The target is an SCP2 domain-containing protein from unclassified Candidatus Aminicenantes.

Target sequence: MAYFKDEKEMLDVQRAFFSKVASDPEVGPQLRASKLIIRFISRDPEGTVTIDCRGAAEEGKYFGVAFGESPLSPDITLTTSADLGHEFWLGKANMVNALFSGKAKASGDVSLAMKFLPSLKRIAAIYKQVLTALDRQDLLLK

Starting nanobody, numbered sequentially along the chain: QVQLVESGGGLVQPGRSLRLSCAASGYTLSVSLVAWYRQAPGKQRELVASIMVGWGTYYADSVKGRFTISRDNGKNTVYLQMNSLKPEDTAVYYCNVNLGKYWGQGTQVTVSS

The two are predicted to dock like this:
């Protein structure tokens, strides 16, 4: 029923995913150029990731990634179930429907999300690559 | 200065079609969350349809299959194609940008025999 068994399974995927996005020479610079701080809050299982495109990044990374609590003030926060978040990263979620039906909550200036539109296809490809590398092809959606 | 101008409303018989347009100046609709709302006399304003390019669409259950939201690349305009119109679709239709940030003045749609 749920895509992820527990918090650990979801976080293992998310850590691999965001590490690969942050080091990607195509989307890494695109996200860095946005200068945004973005927070994703997951429910069932619980999780929080904060993307910092303004602060210093580690060597080999274009932006910072923090899991759990973060003192940063995000420009955009998106709250979803873990299942909807998974579909989003695969590029299979209808986020407009999710927002207006109440399946997702957004705070901040939602128009800023358009800064990521050029990157979404590559980000979804990276997510699929990470799932395959973790031997989790069972999480790819048809 | 941002302006949203709705057009295409009118009086039509049940079963007919209308196409509403929302044209913007001072703001770019192709990178915005754009919605159509409607308000009938004595009723609360209700969401009808919404679009954000690359992020999907939404339709209220009462209009699914009959209404289609779309935009014209390069014309800074969002459309609402309204087919199979019913008397209960009678309302003032408003264009909205980014969850209430900007509103148009509305265009009247009347569906009557």
């Amino acid at each position: 029923m749920a895509y992820f068994k527990d918090e650990k399974e979801m976080l293992d995927v998310q850590r691999a995913f965001f590490s690969k996005v942050a080091s990607d020479p195509e989307v890494g610079p695109q996200l860095r150029a946005s200068k945004l701080i973005i927070r994703f809050i997951s429910r069932d299982p619980e999780g929080t990731v904060t993307i910092d495109c303004r602060g210093a990044a580690e060597e080999g990374k274009y932006f910072g990634v923090a899991f759990g609590e973060s003192p940063l003030s995000p420009d955009i926060t998106l709250t979803t179930s873990a299942d909807l978040g998974h579909e989003f990263w695969l590029g299979k979620a209808n986020m407009v429907n999710a927002l207006f039906s109440g399946k997702a909550k957004a705070s901040g200036d939602v128009s800023l999300a358009m800064k990521f539109l050029p990157s979404l296809k590559r980000i979804a490809a990276i997510y699929k690559q990470v799932l395959t590398a973790l031997d989790r092809q069972d999480l790819l959606l048809k | 200065q941002v302006q949203l101008v709705e057009s295409g409303g009118g009086l039509v018989q049940p079963g007919r079609s209308l196409r509403l347009s929302c044209a913007a100046s001072g703001y770019t609709l192709s990178v915005s969350l754009v919605a159509w709302y409607r308000q009938a006399p004595g009723k609360q304003r209700e969401l009808v349809a919404s679009i954000m390019v690359g992020w999907g669409t939404y339709y209220a259950d009462s209009v699914k299959g009959r209404f289609t939201i779309s935009r014209d690349n390069g014309k800074n305009t969002v459309y609402l194609q309204m087919n199979s119109l019913k008397p209960e679709d009678t309302a003032v239709y408003y264009c909205n940008v980014n969850l209430g940030k900007y509103w148009g003045q509305g265009t009247q749609v009347t569906v009557s025999s």

Every structure and every effect on binding described here comes from computation, with nothing measured in the lab.

## Positions 52 and 57

What happens if the binder's CDR2 loop takes M to I at position 52 and T to V at position 57? M52 rests against target M114, while the backbone of T57 hydrogen-bonds to target N94.

The pair is predicted to weaken binding greatly, so the starting design remains the incumbent, the best so far. No reliable bound structure emerges, leaving the cause unclear.

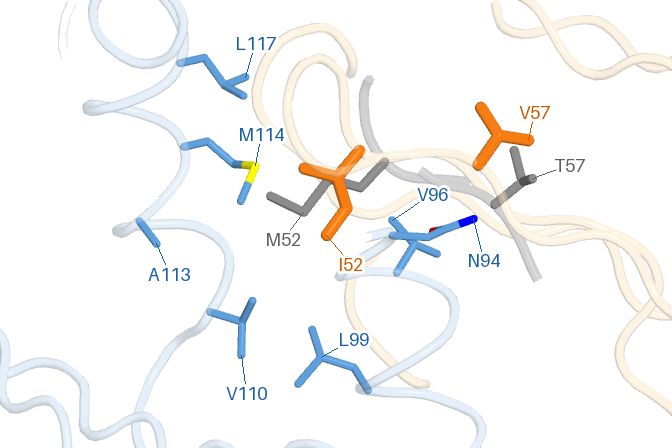
M to I at 52 and T to V at 57 near target N94 and M114, with old side chains gray, new ones orange and target residues blue. The close-ups each come from a single predicted structure, whose polar contacts are dashed; the description keeps to bonds found in a majority of the models.

## Positions 58 and 99

How about Y to M at position 58 and, in CDR3, L to W at position 99? Y58 lies against target V96, N97 and F100, and the binder's L99 meets target F100 and V110.

This variant is expected to be a much weaker binder and is dropped. It cannot be placed on the target with confidence, though disturbing two neighbors of target F100 may be the problem.

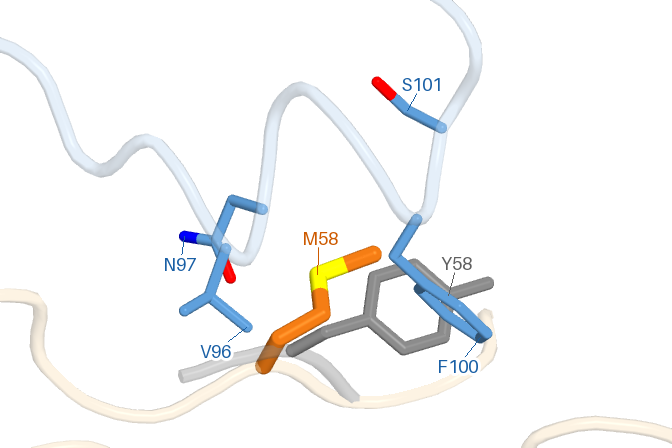
Y to M at 58, beside target V96, N97 and F100.

## Positions 31 and 50

What do V to I at position 31 and S to A at position 50 do? V31, in CDR1, touches target M114, and S50, in CDR2, touches target F100.

Together they are expected to help, and the variant becomes the incumbent. Both residues keep their partners. Isoleucine adds nonpolar surface beside a methionine and alanine removes a hydroxyl beside an aromatic ring, so either could be a better match.

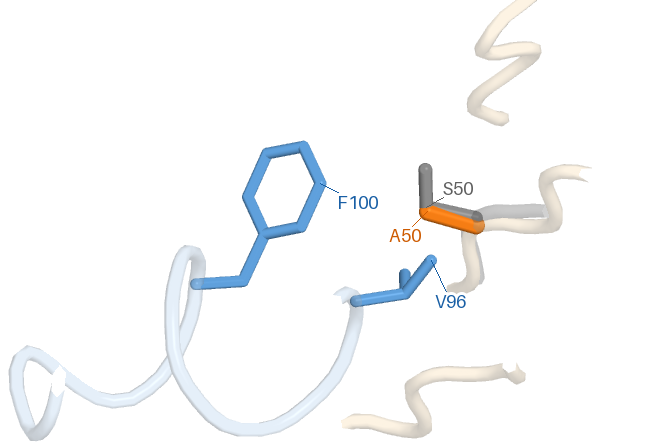
S to A at 50, with target V96 and F100.

## Positions 55 and 58

What if CDR2 changes two rings, with W to Y at position 55 and Y to H at position 58? W55 sits among target F88, M95, A113 and L120, and its backbone hydrogen-bonds to those of target M95 and V96. Y58 contacts target V96, N97 and F100.

The mutations are predicted to strengthen binding, and both carry forward. Those contacts survive, while Y55 also reaches target M114 and hydrogen-bonds to the backbone of target A113. H58 adds a hydrogen bond to target N97, and binder N98 now meets target V110. The new hydrogen bonds plausibly contribute, but their shares cannot be separated.

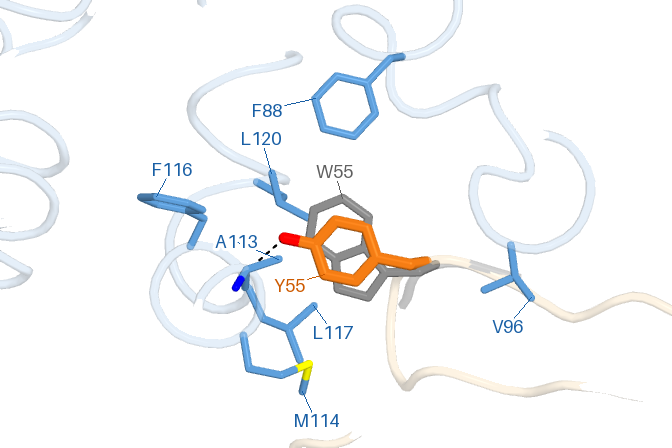
W to Y at 55, among target F88, A113, M114 and L120.

## Positions 52 and 55

How does phenylalanine fare, as M to F at position 52 and Y to F at position 55? M52 touches target M114, and Y55 occupies the pocket between target F88 and A113.

This is expected to hurt, so the incumbent stays. F52 spreads over target V110, S111, A113 and M114. F55 trades side-chain contacts with target F88, M95 and M114 for F116 and L117 and, lacking a hydroxyl, loses the hydrogen bond to target A113. Extra nonpolar contact apparently does not compensate.

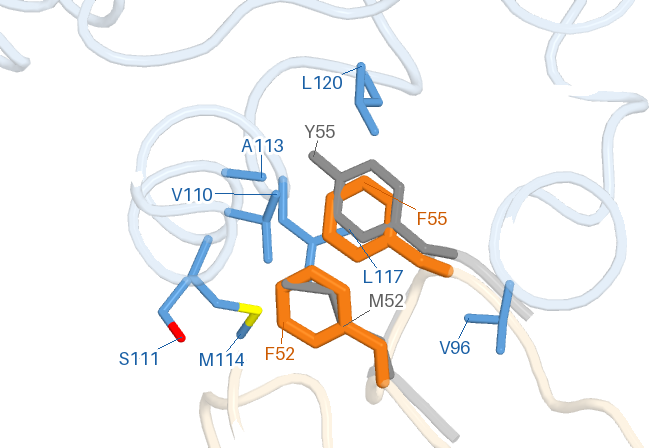
M to F at 52 and Y to F at 55, near target V110, A113, M114 and L120.

## Positions 50 and 55

What follows from restoring two starting residues, with A to S at position 50 and Y to W at position 55? A50 adjoins target F100, and Y55 hydrogen-bonds to target A113.

The reversal is predicted to be very damaging and is discarded. S50 still touches target F100 and W55 still fills the pocket, but the bond to target A113 and the contact with target M114 vanish. Those losses may matter, as may the hydroxyl returning at 50.

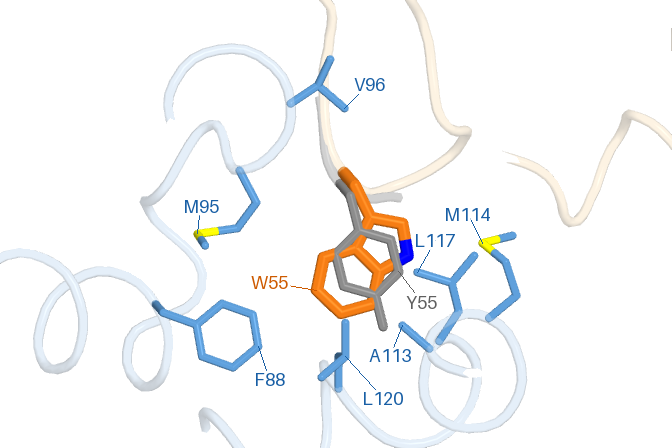
Y to W at 55, surrounded by target F88, M95, A113 and L120.

## Positions 32 and 51

Do S to A at position 32 and I to T at position 51 make a difference? S32, in CDR1, has no consistent contact with the target, and I51, in CDR2, only grazes target V96.

The result is expected to be a stronger binder, and it takes over as the incumbent. A32 and T51 engage the target just as little, so their contacts do not explain the gain. An effect on loop shape is one possibility.

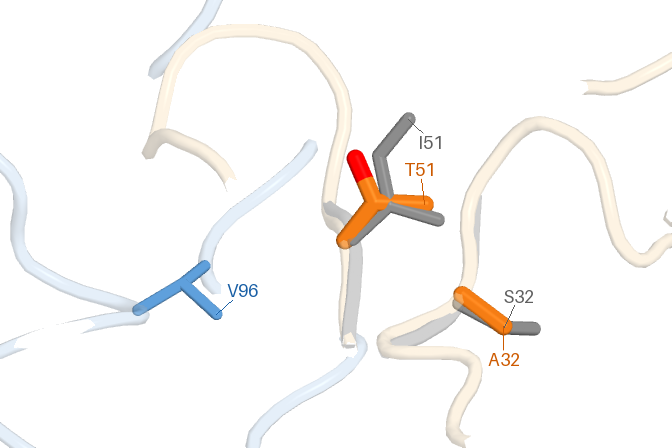
S to A at 32 and I to T at 51, with target V96.

## Proline at 50 and 55

What comes of A to P at position 50 and Y to P at position 55? A50 sits against target F100, while Y55 uses both its ring in the pocket and its backbone against target M95 and V96.

Binding is predicted to weaken sharply, and neither mutation is kept. There is no dependable structure to inspect, but proline restricts the backbone and lacks an amide hydrogen, so it could disrupt CDR2's shape and hydrogen bonding.

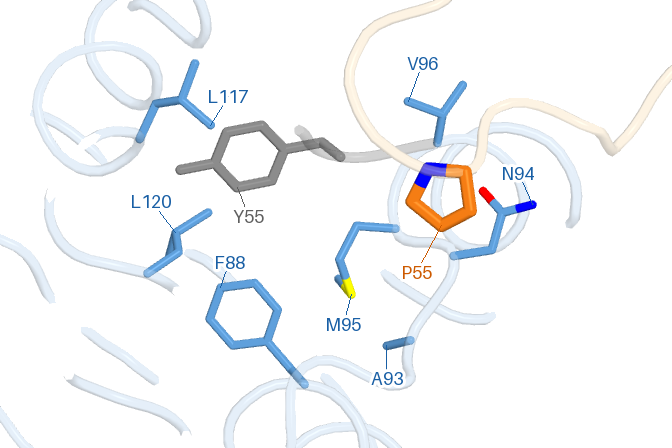
Y to P at 55 near target F88, M95 and V96, with the variant laid onto the earlier design's pose.

## Positions 55 and 101

How does the binder respond to Y to A at position 55 and K to H at position 101? Y55 contacts target F88, M95, A113 and L120, and K101, in CDR3, forms a salt bridge with target D109.

These mutations are expected to hurt badly, leaving the incumbent in place. A55 retains only its backbone hydrogen bonds, H101 finds no lasting partner, and binder V53 leaves target L117. An emptied pocket and a broken charge pair are both likely costs.

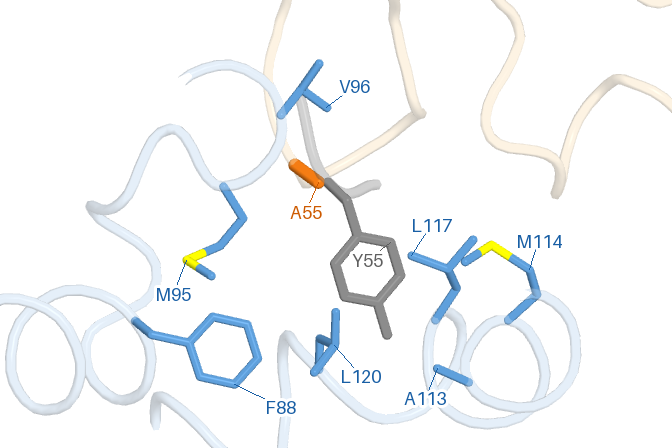
Y to A at 55, with target F88, M95, A113 and L120.

## Side-chain size at 50 and 55

What if the aromatic bulk moves, through A to W at position 50 and Y to A at position 55? A50 touches only target F100, whereas Y55 reaches into the pocket.

A far weaker binder is expected, and the variant is set aside. W50 contacts target V96, N97 and F100, hydrogen-bonding to that asparagine. Binder A35 and Y37 also reach target F100, and binder L99 meets target L99. But A55 loses its hydrogen bonds and merely skims the surface, and binder V53, T57 and H58 each lose an interaction. Gains elsewhere seem unable to replace a filled pocket.

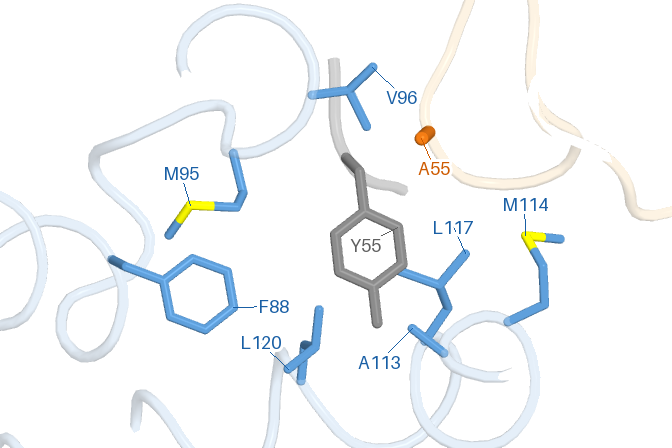
Y to A at 55, shown against target F88, V96, A113 and L117.

## Positions 50 and 58

What about A to S at position 50 with H to Y at position 58? Both old residues touch target F100, and H58 also contacts target V96 and hydrogen-bonds to target N97.

This return to starting residues is predicted to be damaging, so A50 and H58 stay. The new side chains have the same neighbors, but the hydrogen bond is gone. That fits a useful role for histidine, although serine could share the blame.

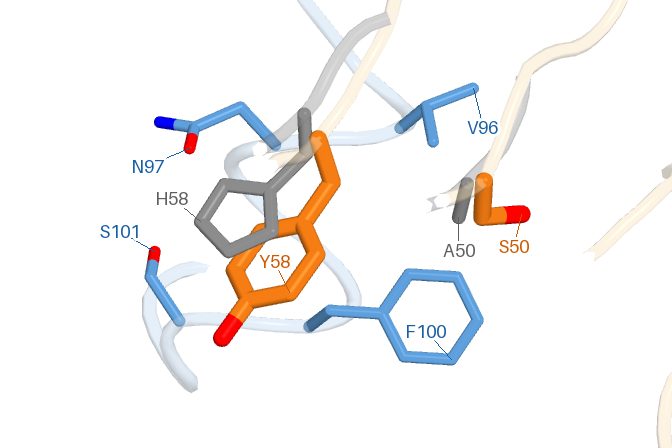
A to S at 50 and H to Y at 58, beside target V96, N97 and F100.

## Positions 55 and 98

Where do Y to H at position 55 and N to M at position 98 lead? Y55 spans the pocket to target A113, and N98, in CDR3, leans on target V110.

They are predicted to weaken binding substantially and are not adopted. H55 keeps the backbone bonds but loses the pocket contacts, perhaps because its ring is smaller and more polar. M98 turns to target S111 and M114, binder M52 moves from target M114 to L117, and binder V53 loses that leucine.

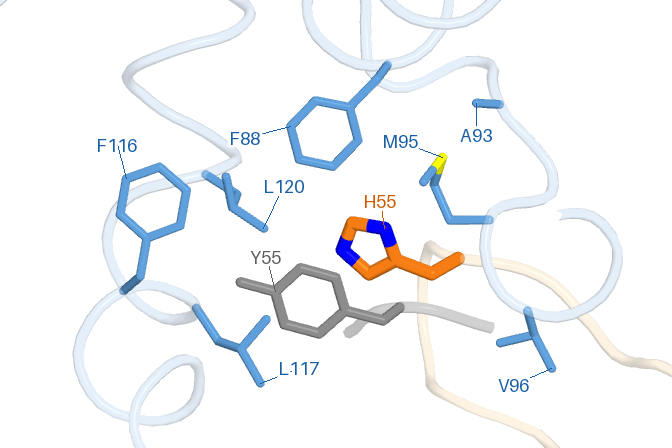
Y to H at 55, near target F88, M95, L117 and L120.

## Positions 51 and 55

What if T to L at position 51 accompanies Y to H at position 55? T51 brushes target V96, and Y55 nestles among target F88, M95, A113 and L120.

The combination is expected to hurt severely, and the incumbent holds. Its placement is too uncertain to interpret, but the result again fits histidine being a poor substitute at 55.

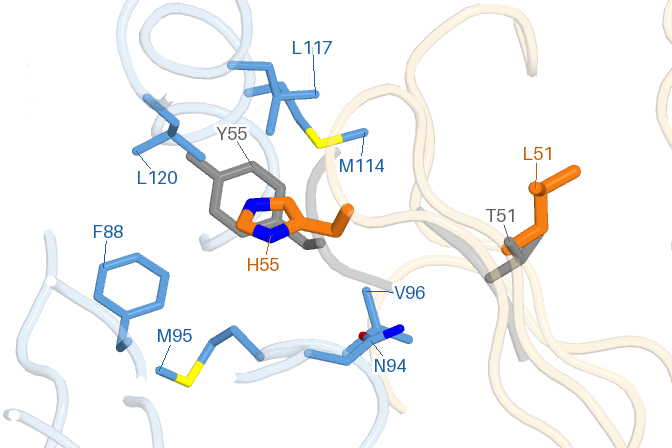
T to L at 51 and Y to H at 55, with target F88, M95 and V96.

## Positions 55 and 99

How do Y to N at position 55 and L to G at position 99 play out? Y55 fills the pocket beside target F88, and binder L99 lies across target F100 and V110.

The variant is expected to be a much weaker binder and goes no further. No trustworthy complex is modelled, possibly because nonpolar surface disappears from two loops at once.

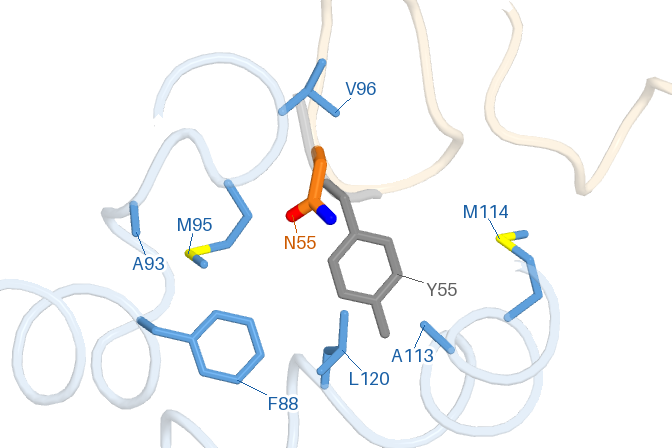
Y to N at 55 near target F88, A113 and L120, with the variant superimposed on the earlier design's pose.

## Positions 30 and 50

What is the effect of S to I at position 30 and A to V at position 50? S30, in CDR1, lightly touches target M114, and A50 abuts target F100.

The pair is predicted to weaken binding and is left behind. I30 grazes target L117, V50 adds target V96, and binder M52 gains target A113. Meanwhile binder L33 loses target V96, and Y55's side chain loses target M95. Valine's branching may crowd its neighbors.

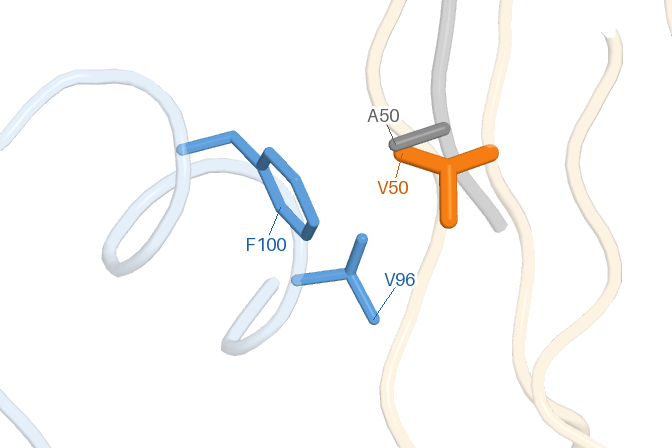
A to V at 50, next to target V96 and F100.

## Positions 51 and 58

What happens with T to L at position 51 and H to M at position 58? T51 has a glancing contact with target V96, while H58 meets target V96, N97 and F100.

These changes are expected to hurt, and the incumbent is unchanged. L51 remains peripheral, but M58 loses target F100 and the hydrogen bond to target N97, and binder V53 loses target L117. A flexible thioether probably cannot replace a ring that also hydrogen-bonds.

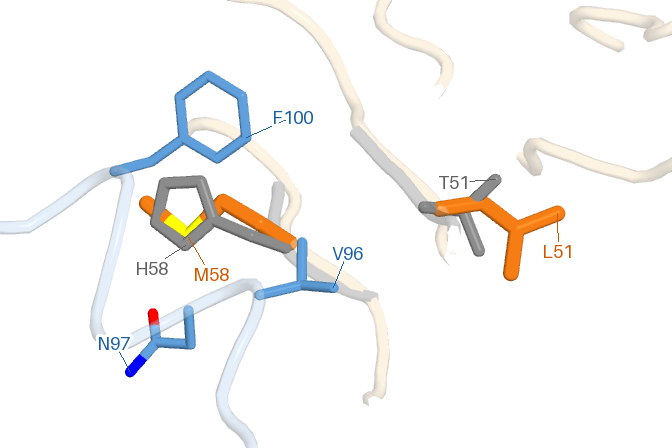
T to L at 51 and H to M at 58, near target V96, N97 and F100.

## Positions 33 and 98

How do L to I at position 33 and N to E at position 98 fare? L33, in CDR1, rests on target V96 and F100, and N98 on target V110.

They are predicted to be highly damaging and are rejected. The binder shifts: I33 now meets target M114, and E98 meets target S111 and M114. Binder I31 and M52 lose that methionine, and M52 replaces V53 against target L117. Either the altered branching or the new negative charge might drive the movement.

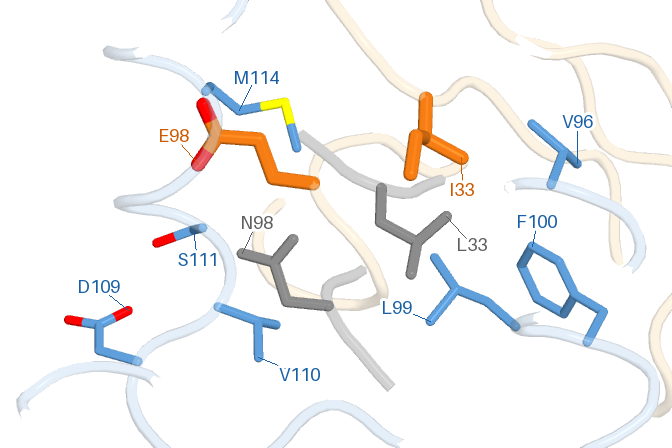
L to I at 33 and N to E at 98, with target F100, D109, V110 and M114.

## Positions 27 and 56

What do Y to T at position 27 and G to S at position 56 bring? Y27, in CDR1, just reaches target S111, and G56, in CDR2, skims target N94 and V96.

Binding is predicted to weaken greatly, so neither carries forward. T27 has no stable contact, and S56 hydrogen-bonds to target N94. Neighboring Y55 moves toward target N94 and V96, losing target F88 and its backbone bond to target M95, while binder I31 loses target M114. Glycine may permit the loop shape that seats Y55.

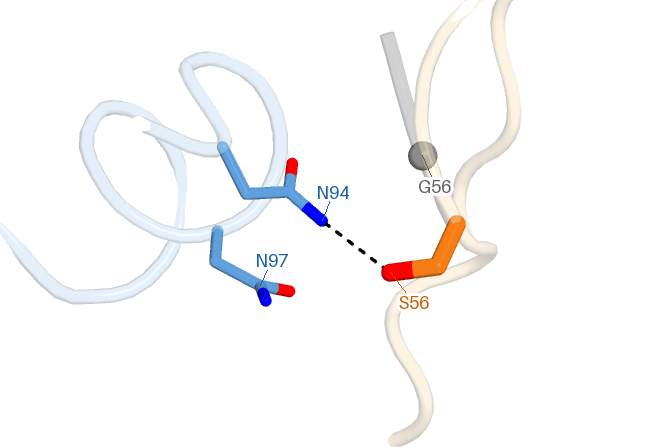
G to S at 56 beside target N94 and N97, with the old binder laid onto the new pose.

## What this target wants

The best design overall combines V to I at position 31, S to A at 32, S to A at 50, I to T at 51, W to Y at 55 and Y to H at 58. It is expected to be a much stronger binder than the start, and its interface is confidently modelled.

Final sequence: QVQLVESGGGLVQPGRSLRLSCAASGYTLSIALVAWYRQAPGKQRELVAATMVGYGTHYADSVKGRFTISRDNGKNTVYLQMNSLKPEDTAVYYCNVNLGKYWGQGTQVTVSS

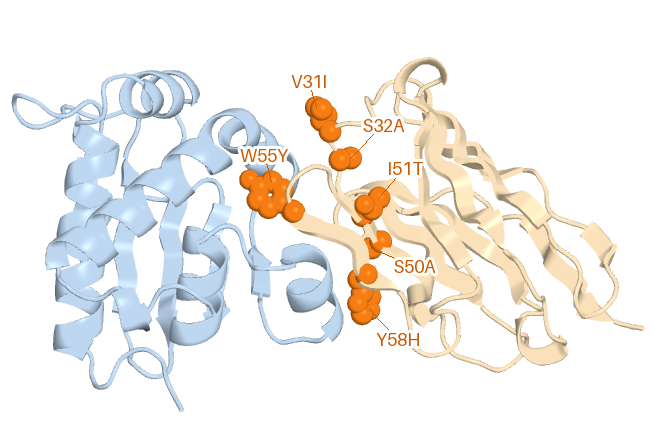
The final complex, with the target pale blue, the binder pale orange and side chains that differ from the start as orange spheres.

Because mutations come in pairs, each position's role is an inference. The predictions most consistently favor tyrosine at binder position 55. Its ring fits among target F88, M95, A113 and L120, its hydroxyl bonds to the backbone of target A113, and its own backbone pairs with target M95 and V96.

Around target F100, they favor a small alanine at 50, with binder L33, framework L47 and L99 supplying nonpolar cover and H58 bonding to target N97. Binder I31 and M52 cover target M114, V53 meets target L117, and N98 meets target V110. Binder K101 offers a positive charge to target D109, and T57's backbone bonds to target N94. The A32 and T51 pair is favored despite making little contact.

The predictions argue against replacing Y55, enlarging A50, putting prolines in CDR2 or giving up G56. Added contacts are not expected to help when they come at the expense of the tyrosine's fit.